Client: The target is an RNA-binding S4 domain-containing protein from Alphaproteobacteria.

Target sequence: MPETPTEGLRLDKWLWRARFFKTRGLAAKTAEKGFRLNGERSRKTHALVRPGDVLTFRQGAEVRVVRVRALGTRRGPAPEAATLFEDLDPPTAGAGR

Starting nanobody, numbered sequentially along the chain: EVQLVESGGGLVQAGGSLRLSCAASGFTIRNRLMYWYRQAPGKEREWVAAILRRGGTLYADSVKGRFTISRDNSKNTVYLQMNSLKPEDTAVYYCNVDDPRGGNLLGDYWGQGTQVTVSS

Predicted structure:
């Protein structure tokens, strides 16, 4: 349902704000290859994301699974960007290969 | 060849339980993102649950607290334990994995599905 109090932000812009990609173009290009939003598969780079949403997407060789914590207001420095998401499956903490 | 085979579906009364299995072959499920989806008659396929590479789990709101996804790496099998079943859980349940050899994330491999029917 879209009617939480918090408005949505386009996926490509949010990924860029959160510093997963250096540019919105790279974010859009990656999302066009496929991502998941709350389990729903999509290639629509302009899909709206909201706080609480879970995103699964490829960043380079890694698959990231993150929860959106906030939409932010700008692409800030890395510590600010890190506050925008919770990493649900961090790439560096694997027990298996 | 990558294959996923679901089993364990059936007819059950509301309030009952079922455990679905998804046996994988052609790849190891260890360190893979694995998913359950379902499709009710006349509706689009919807996501139900996911198990993350390190064992974390995610659930759709409609099943949270009632369903549990798990895996057994030694049997290369993913499970969906479904408790407190409701008539609205009636659907064909599908197991899904993203392309295990890399590539996109749109779930290149699906099982054939197992029917779950919950009677009132």
């Amino acid at each position: 349902m879209p009617e939480t109090p918090t408005e949505g932000l386009r996926l490509d812009k949010w990924l860029w704000r959160a510093r997963f990609f250096k540019t919105r173009g790279l974010a859009a290009k990656t999302a066009e290859k496929g991502f998941r939003l709350n389990g729903e598969r999509s290639r629509k780079t302009h899909a709206l994301v909201r706080p609480g949403d879970v995103l699964t997407f490829r960043q380079g060789a890694e698959v990231r699974v993150v929860r959106v914590r906030a939409l932010g207001t700008r692409r800030g420095p890395a510590p600010e960007a890190a506050t925008l998401f919770e990493d649900l499956d961090p790439p560096t903490a694997g027990a298996g290969r | 060849e990558v294959q996923l085979v679901e089993s364990g579906g059936g007819l059950v009364q509301a309030g009952g339980s079922l455990r679905l299995s998804c046996a994988a072959s052609g790849f190891t499920i260890r360190n893979r993102l694995m998913y359950w989806y379902r499709q009710a008659p006349g509706k689009e396929r919807e996501w139900v649950a996911a198990i993350l590479r390190r064992g974390g789990t995610l659930y759709a709101d409609s099943v949270k607290g009632r369903f549990t996804i798990s895996r057994d790496n030694s049997k290369n099998t993913v499970y969906l334990q479904m408790n407190s079943l409701k008539p609205e859980d009636t659907a064909v349940y599908y197991c899904n994995v993203d392309d295990p050899r890399g590539g996109n994330l749109l779930g290149d491999y699906w099982g054939q599905g197992t029917q779950v029917t919950v009677s009132s």

Consultant: All the structures and binding outcomes here are computational estimates, and none has been measured.

Client: What does R54G do in the nanobody's CDR2?

Consultant: It is predicted to bind about as well, so the starting design remains the incumbent. Arg54 forms a salt bridge with the target's Asp89 and rests against its Pro90. Glycine gives up both but hydrogen-bonds to Asp89 through its backbone, which suggests the long cationic side chain is dispensable.

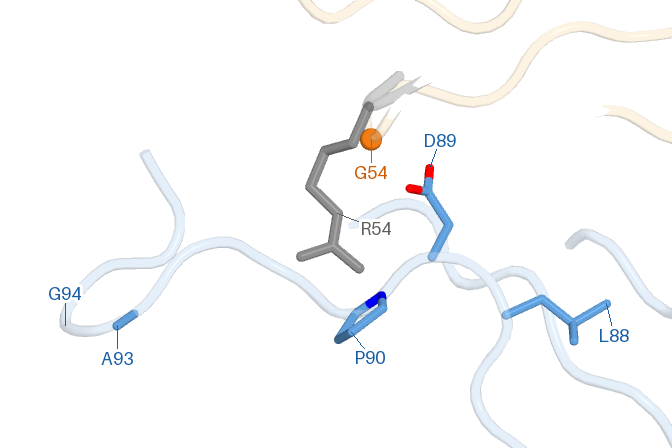
R54G near the target's Leu88, Asp89 and Pro90, with the old side chain gray, the new one orange and target residues blue. Here and below, any dashes link polar atoms that lie close in one sampled model; the discussion ignores those that don't recur across predictions.

Client: And Y35Q, in CDR1?

Consultant: That variant is predicted to bind worse. Like tyrosine, glutamine hydrogen-bonds to the target's Arg36 and lies against it. The losses are elsewhere, including the binder's Asn96 bond to Arg36 and its Leu33 contact with target Val65. The rigid ring may help hold the surrounding interface in place.

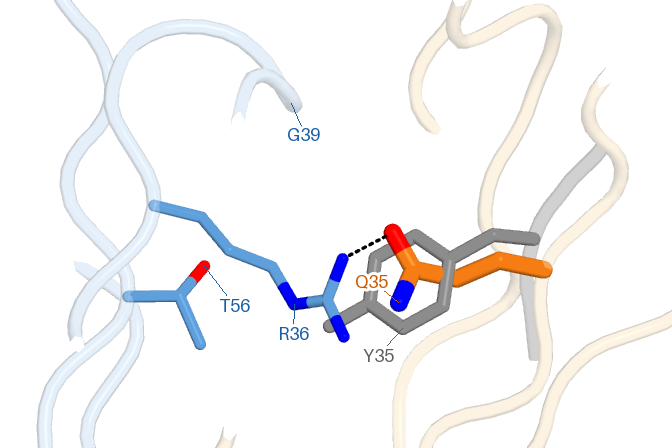
Y35Q beside the target's Arg36, Gly39 and Thr56.

Client: What about L58W in CDR2, with L105I and G107R in CDR3?

Consultant: The combination is a poorer predicted binder. Trp58 gains packing against the target's Val54 and Leu88, but Ile105 shifts from target Thr56, Phe57, Arg58 and Val63 toward Gly34 and Phe35, while Arg107 only grazes Arg41. The binder's Tyr35 also loses its hydrogen bond to Arg36, although its Asp108 gains a salt bridge there. No single substitution can be blamed.

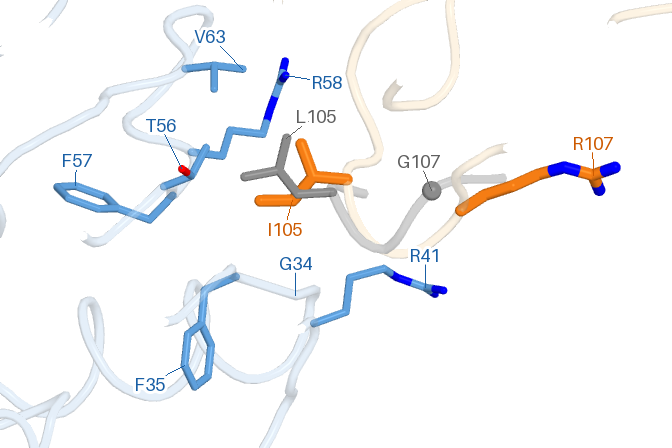
L105I and G107R with the target's Gly34, Phe35, Arg41 and Val63.

Client: How does Y35L fare?

Consultant: Predicted binding is worse. Leucine still lies against the target's Arg36 but cannot hydrogen-bond to it, and the binder's Arg53 loses its bonds to the backbone of target Val63 and Asp89. Since glutamine also falls short, I infer that this site favors tyrosine's pairing of a broad ring with a polar tip.

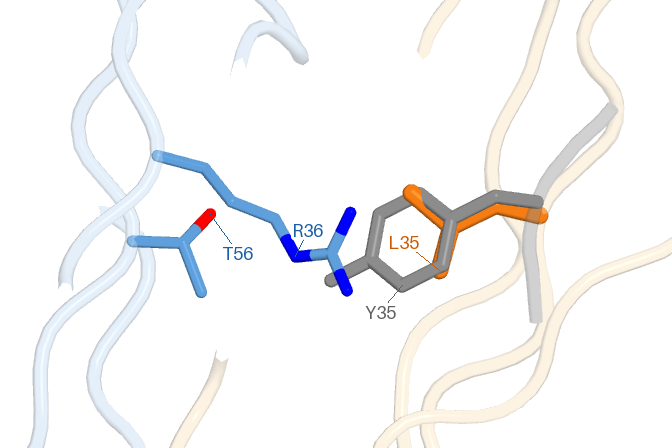
Y35L next to the target's Arg36 and Thr56.

Client: Suppose we combine Y35H, R54E and L106S.

Consultant: The result is predicted to bind far worse. His35 touches the target's Arg36 without the hydrogen bond, and Glu54 puts a negative charge near its Asp89, where there was attraction. In CDR3, Ser106 keeps the backbone bond to target Arg41 but loses leucine's packing against Gly34, Arg41 and Arg43. Each could plausibly contribute.

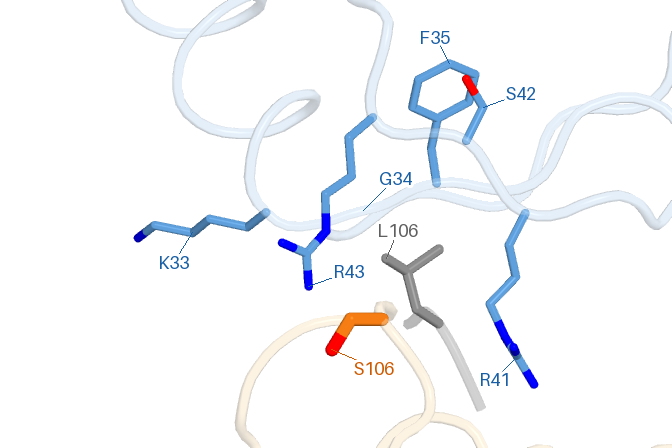
L106S among the target's Gly34, Arg41 and Arg43.

Client: What happens with G102S alone, in CDR3?

Consultant: Predicted binding is essentially unchanged, and the incumbent stays. Gly102 only brushes the target's Arg58, and serine finds no lasting partner, so there seems little to gain or lose in this setting.

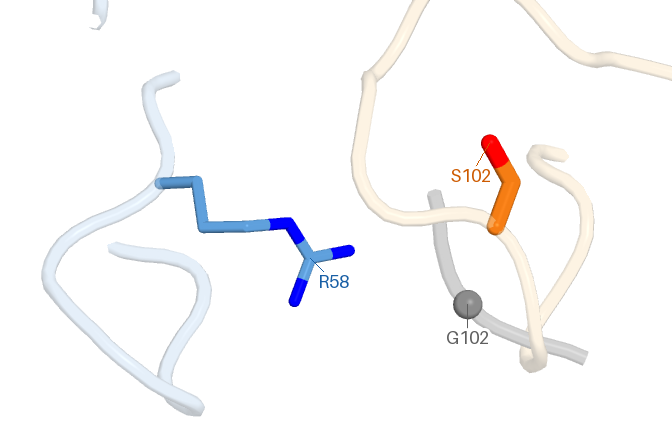
G102S near the target's Arg58.

Client: And a round with R54L, G103P and L105I?

Consultant: It comes out level with the incumbent in predicted binding and is not kept. Leu54 trades the salt bridge for a backbone bond to the target's Asp89 and packing against Asp89 and Thr92. Pro103 leans on target Arg58 in place of glycine's backbone bond. Ile105 again moves toward Gly34 and Phe35, this time keeping Val63, so isoleucine can be tolerated there, at least with these companions.

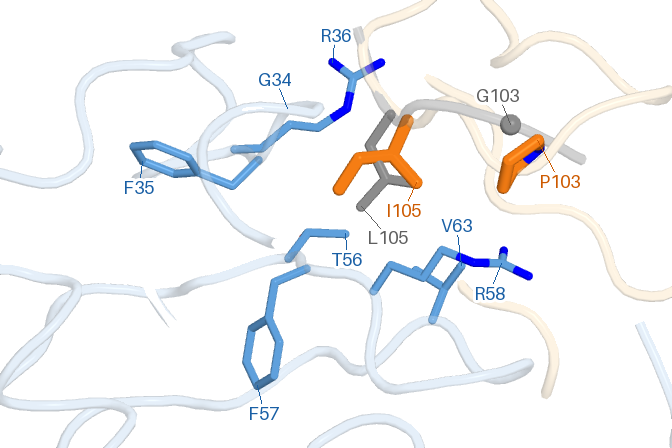
L105I and G103P with the target's Gly34, Phe35, Arg58 and Val63.

Client: What do Y35K, R54Y, L58I and N104T do together?

Consultant: They give a far poorer predicted binder. The complex cannot be modelled reliably, so there are no new contacts to interpret. Lys35 would put a positive charge where tyrosine meets the target's Arg36, which may be repulsive, but the other substitutions cannot be cleared.

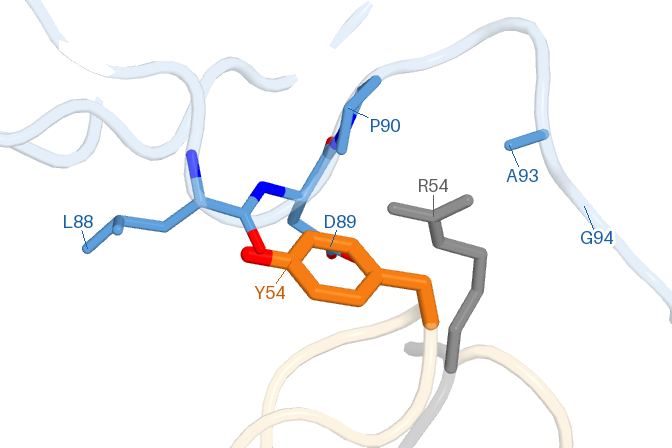
R54Y near the target's Leu88, Asp89 and Pro90, with the variant laid onto the earlier design's pose.

Client: How about R30S, L33I and Y35E in CDR1, plus G107R?

Consultant: This set is predicted to bind far worse, and its placement on the target is uncertain. In the incumbent, Arg30 and Gly107 make little or no contact, whereas Leu33 covers the target's Val63 and Val65 and Tyr35 holds its Arg36. Glutamate might seem a natural partner for that arginine, but it does not rescue this combination.

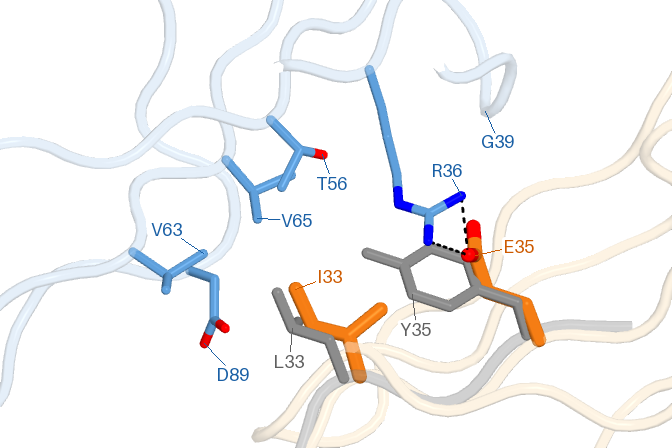
L33I and Y35E with the target's Arg36, Val63 and Val65.

Client: What does R54N do by itself?

Consultant: It is predicted to bind better and becomes the incumbent. The salt bridge goes, but Asn54 lies against the target's Asp89, bonds to it through its own backbone, and hydrogen-bonds to the backbone of target Leu88. Glycine makes the Asp89 bond without any gain, so the likely advantage is a short amide that fits closely and reaches the Leu88 backbone.

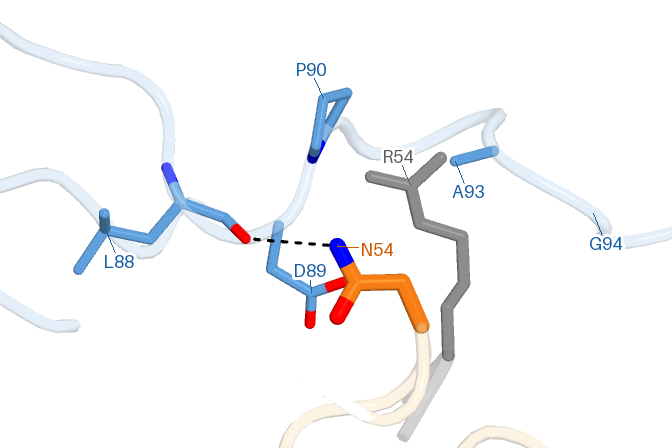
R54N beside the target's Leu88, Asp89 and Pro90.

Client: With Asn54 carried forward, what about L33P, G102S and L105F?

Consultant: Predicted binding is much worse. Pro33 loses leucine's contact with the target's Val65, and Ser102 lacks the backbone bond that Gly102 now makes to target Arg58. Phe105 keeps Val63 but shifts from Phe57 and Arg58 toward Gly34, Phe35 and Thr56, while the binder's Arg53 lets go of Val63. G102S was neutral earlier, so I suspect the other two more.

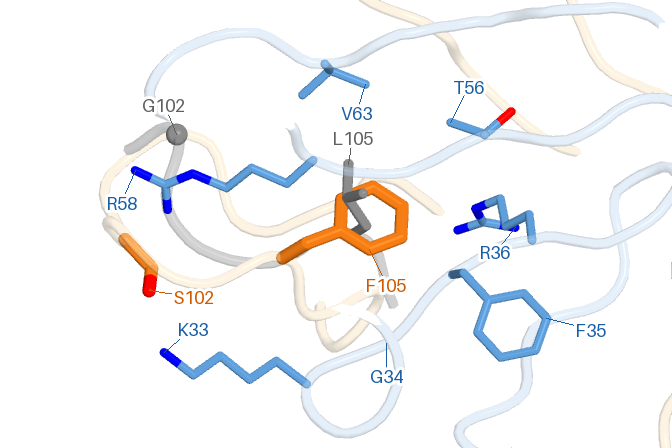
L105F and G102S with the target's Gly34, Phe35, Arg58 and Val63.

Client: And L33Y, N96E and L105T?

Consultant: That is a far poorer predicted binder, with no dependable model of the complex. The substitutions alter both leucines that cover the target's Val63 and Val65, along with the CDR3 asparagine that hydrogen-bonds to its Arg36. Tyrosine may be too bulky and threonine too small and polar, but that is conjecture.

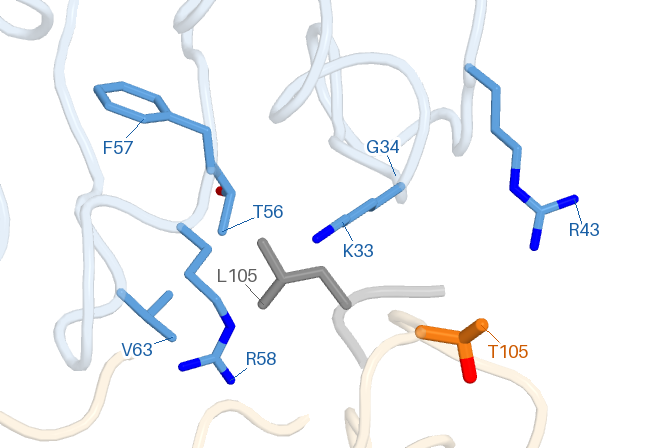
L105T near the target's Phe57, Arg58 and Val63, with the variant laid onto the earlier design's pose.

Client: What follows from L33M, N54D, L105A and G107N?

Consultant: The variant is predicted to bind far worse. Met33 preserves contact with the target's Val65, and Asn107 engages nothing consistently. Asp54 loses the bonds to target Leu88 and Asp89, as might be expected when a hydrogen-bond donor becomes an acid beside another acid. Ala105 no longer reaches target Phe57, Arg58 or Val63. Those two look the likeliest causes, though neither is isolated.

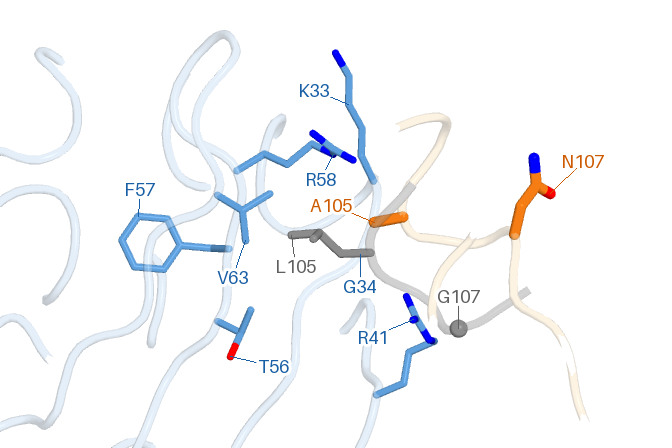
L105A and G107N with the target's Gly34, Arg41, Phe57 and Val63.

Client: How do L52N, G102A and G107K turn out?

Consultant: They yield a much poorer predicted binder, whose position on the target is unresolved. The incumbent's Leu52, in CDR2, nestles against target Val65, Leu88 and Asp89, a partly hydrophobic surface that asparagine would probably suit poorly. Lys107 could also add an unwelcome positive charge near target Arg36 and Arg41.

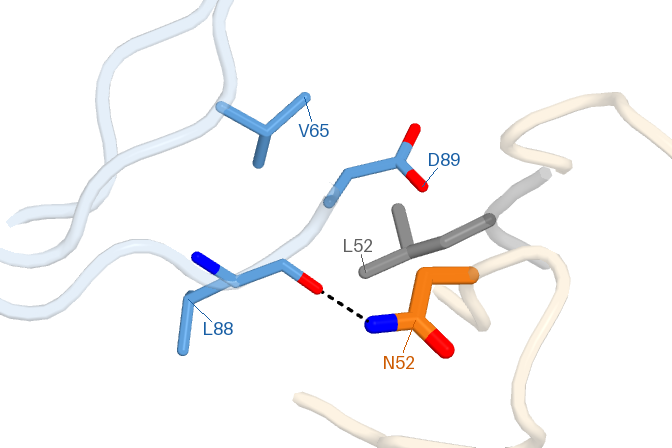
L52N with the target's Val65, Leu88 and Asp89.

Client: What about G56R in CDR2, with D99N and N104D in CDR3?

Consultant: This variant is a better predicted binder and takes over as the incumbent. Gly56 has no stable contact, whereas Arg56 forms a salt bridge with the target's Glu86, lies along its Leu88 and bonds to that residue's backbone. Asp104 pairs with target Arg43, where asparagine only skimmed Lys33, and position 99 stays out of contact. The binder's Asp108 also gains a salt bridge with Arg41, though a few contacts with Arg58 and Asp89 go. Matching charges on both loops is a plausible explanation, but the credit belongs to the set.

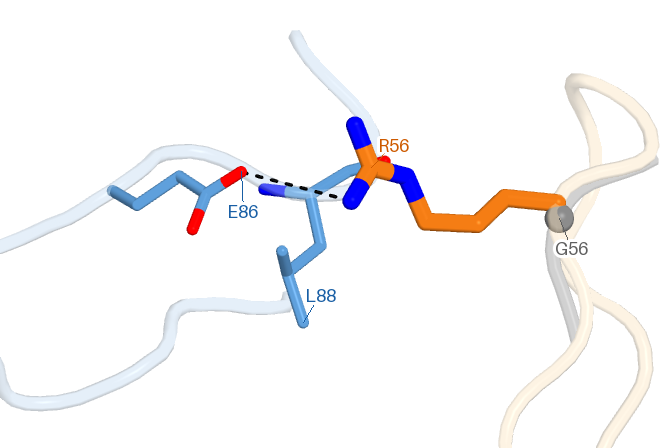
G56R beside the target's Glu86 and Leu88.

Client: Building on that, what do P100A, G102S, G103S and G107D do in CDR3?

Consultant: Together they are predicted to bind better, and all are carried into the new incumbent. The backbone bond to the target's Arg58 passes from position 103 to Ser102. Ala100 and Ser103 make only glancing contact, and Asp107 has no regular partner. Elsewhere, the binder's Leu33 regains target Val63 and its Arg53 regains a bond to the Asp89 backbone, while its Asp98 loses a salt bridge with Arg36. These contacts do not clearly explain the gain; loop shape or added negative charge near a basic surface may matter.

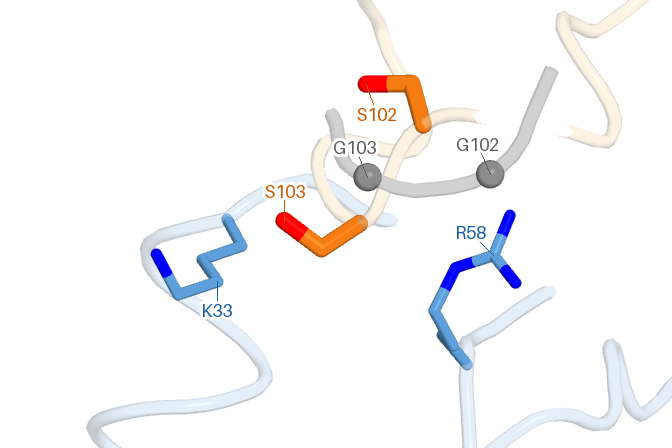
G103S and G102S near the target's Lys33 and Arg58.

Client: And A100P, L105M and D108M on that background?

Consultant: The variant is predicted to bind worse, so the incumbent holds. Met108 still touches the target's Arg36 and Arg41 but cannot make aspartate's salt bridges to them. Met105 keeps target Gly34 and Val63 while losing Phe35 and Thr56, and Pro100 makes no lasting contact. The lost charge pairing is a reasonable suspect, though it is not tested alone.

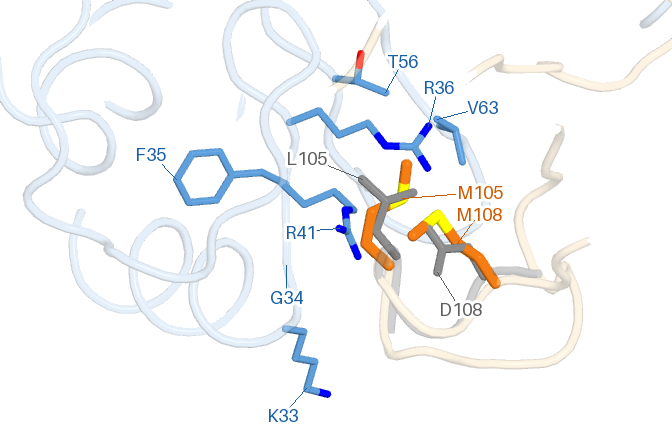
L105M and D108M with the target's Phe35, Arg36, Arg41 and Val63.

Client: What happens with Y35Q, L58Q and D108Y?

Consultant: Predicted binding is far worse, and the nanobody shifts on the target. Gln35 leaves target Arg36, and Tyr108 lies against that arginine without aspartate's salt bridges. Gln58 retains Leu88 and adds Glu86, but the binder's framework Tyr37 loses its hydrogen bonds to Arg36 and the Gly39 backbone. Changing two partners of Arg36 at once may loosen the anchor for the whole interface.

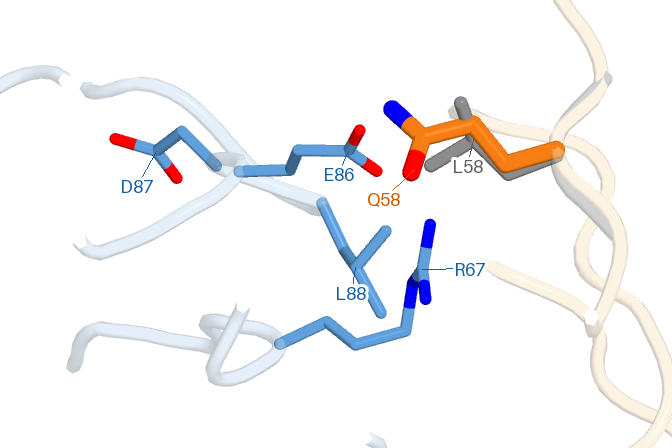
L58Q near the target's Arg67, Glu86 and Leu88, with the old binder laid onto the new pose.

Client: Which design comes out best overall?

Consultant: The incumbent carrying R54N, G56R, D99N, P100A, G102S, G103S, N104D and G107D. It is predicted to bind far better than the starting nanobody, with a confidently modelled interface.

Final sequence: EVQLVESGGGLVQAGGSLRLSCAASGFTIRNRLMYWYRQAPGKEREWVAAILRNGRTLYADSVKGRFTISRDNSKNTVYLQMNSLKPEDTAVYYCNVDNARSSDLLDDYWGQGTQVTVSS

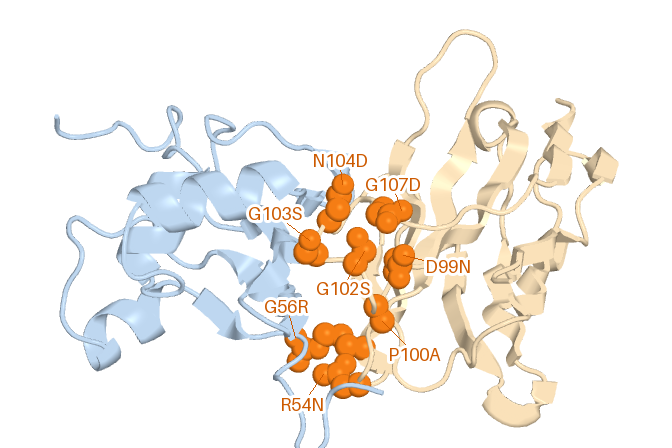
The whole final complex, with the target pale blue, the binder pale orange and side chains that differ from the start as orange spheres.

Client: So what does this target want from a binder?

Consultant: The predictions favor surrounding the target's Arg36 with hydrogen bonds from the binder's Tyr35, Tyr37 and Asn96. Every variant replacing Tyr35 does worse, including the single substitutions. Acids at binder positions 104 and 108 complement the basic patch of Arg36, Arg41 and Arg43, while framework Trp47 rests against target Asn38 and Gly39, and Trp110 against Arg41.

They also favor medium-sized hydrophobic side chains: binder Leu33, Leu52 and Leu105 over the target's Val63, Val65 and Leu88, and Leu106 against its Gly34 and Arg41. Along the target's acidic stretch, the preferred arrangement is Arg53 paired with Asp89, a short neutral amide at 54 reaching the Leu88 backbone, and Arg56 paired with Glu86.

The predictions argue against acids at binder position 54, positive charges at 35 or 107, loss of the charge at 108, and small or polar replacements for those leucines. Most of these warnings come from combined substitutions, so they are less certain than the predicted preferences for Tyr35 and Asn54.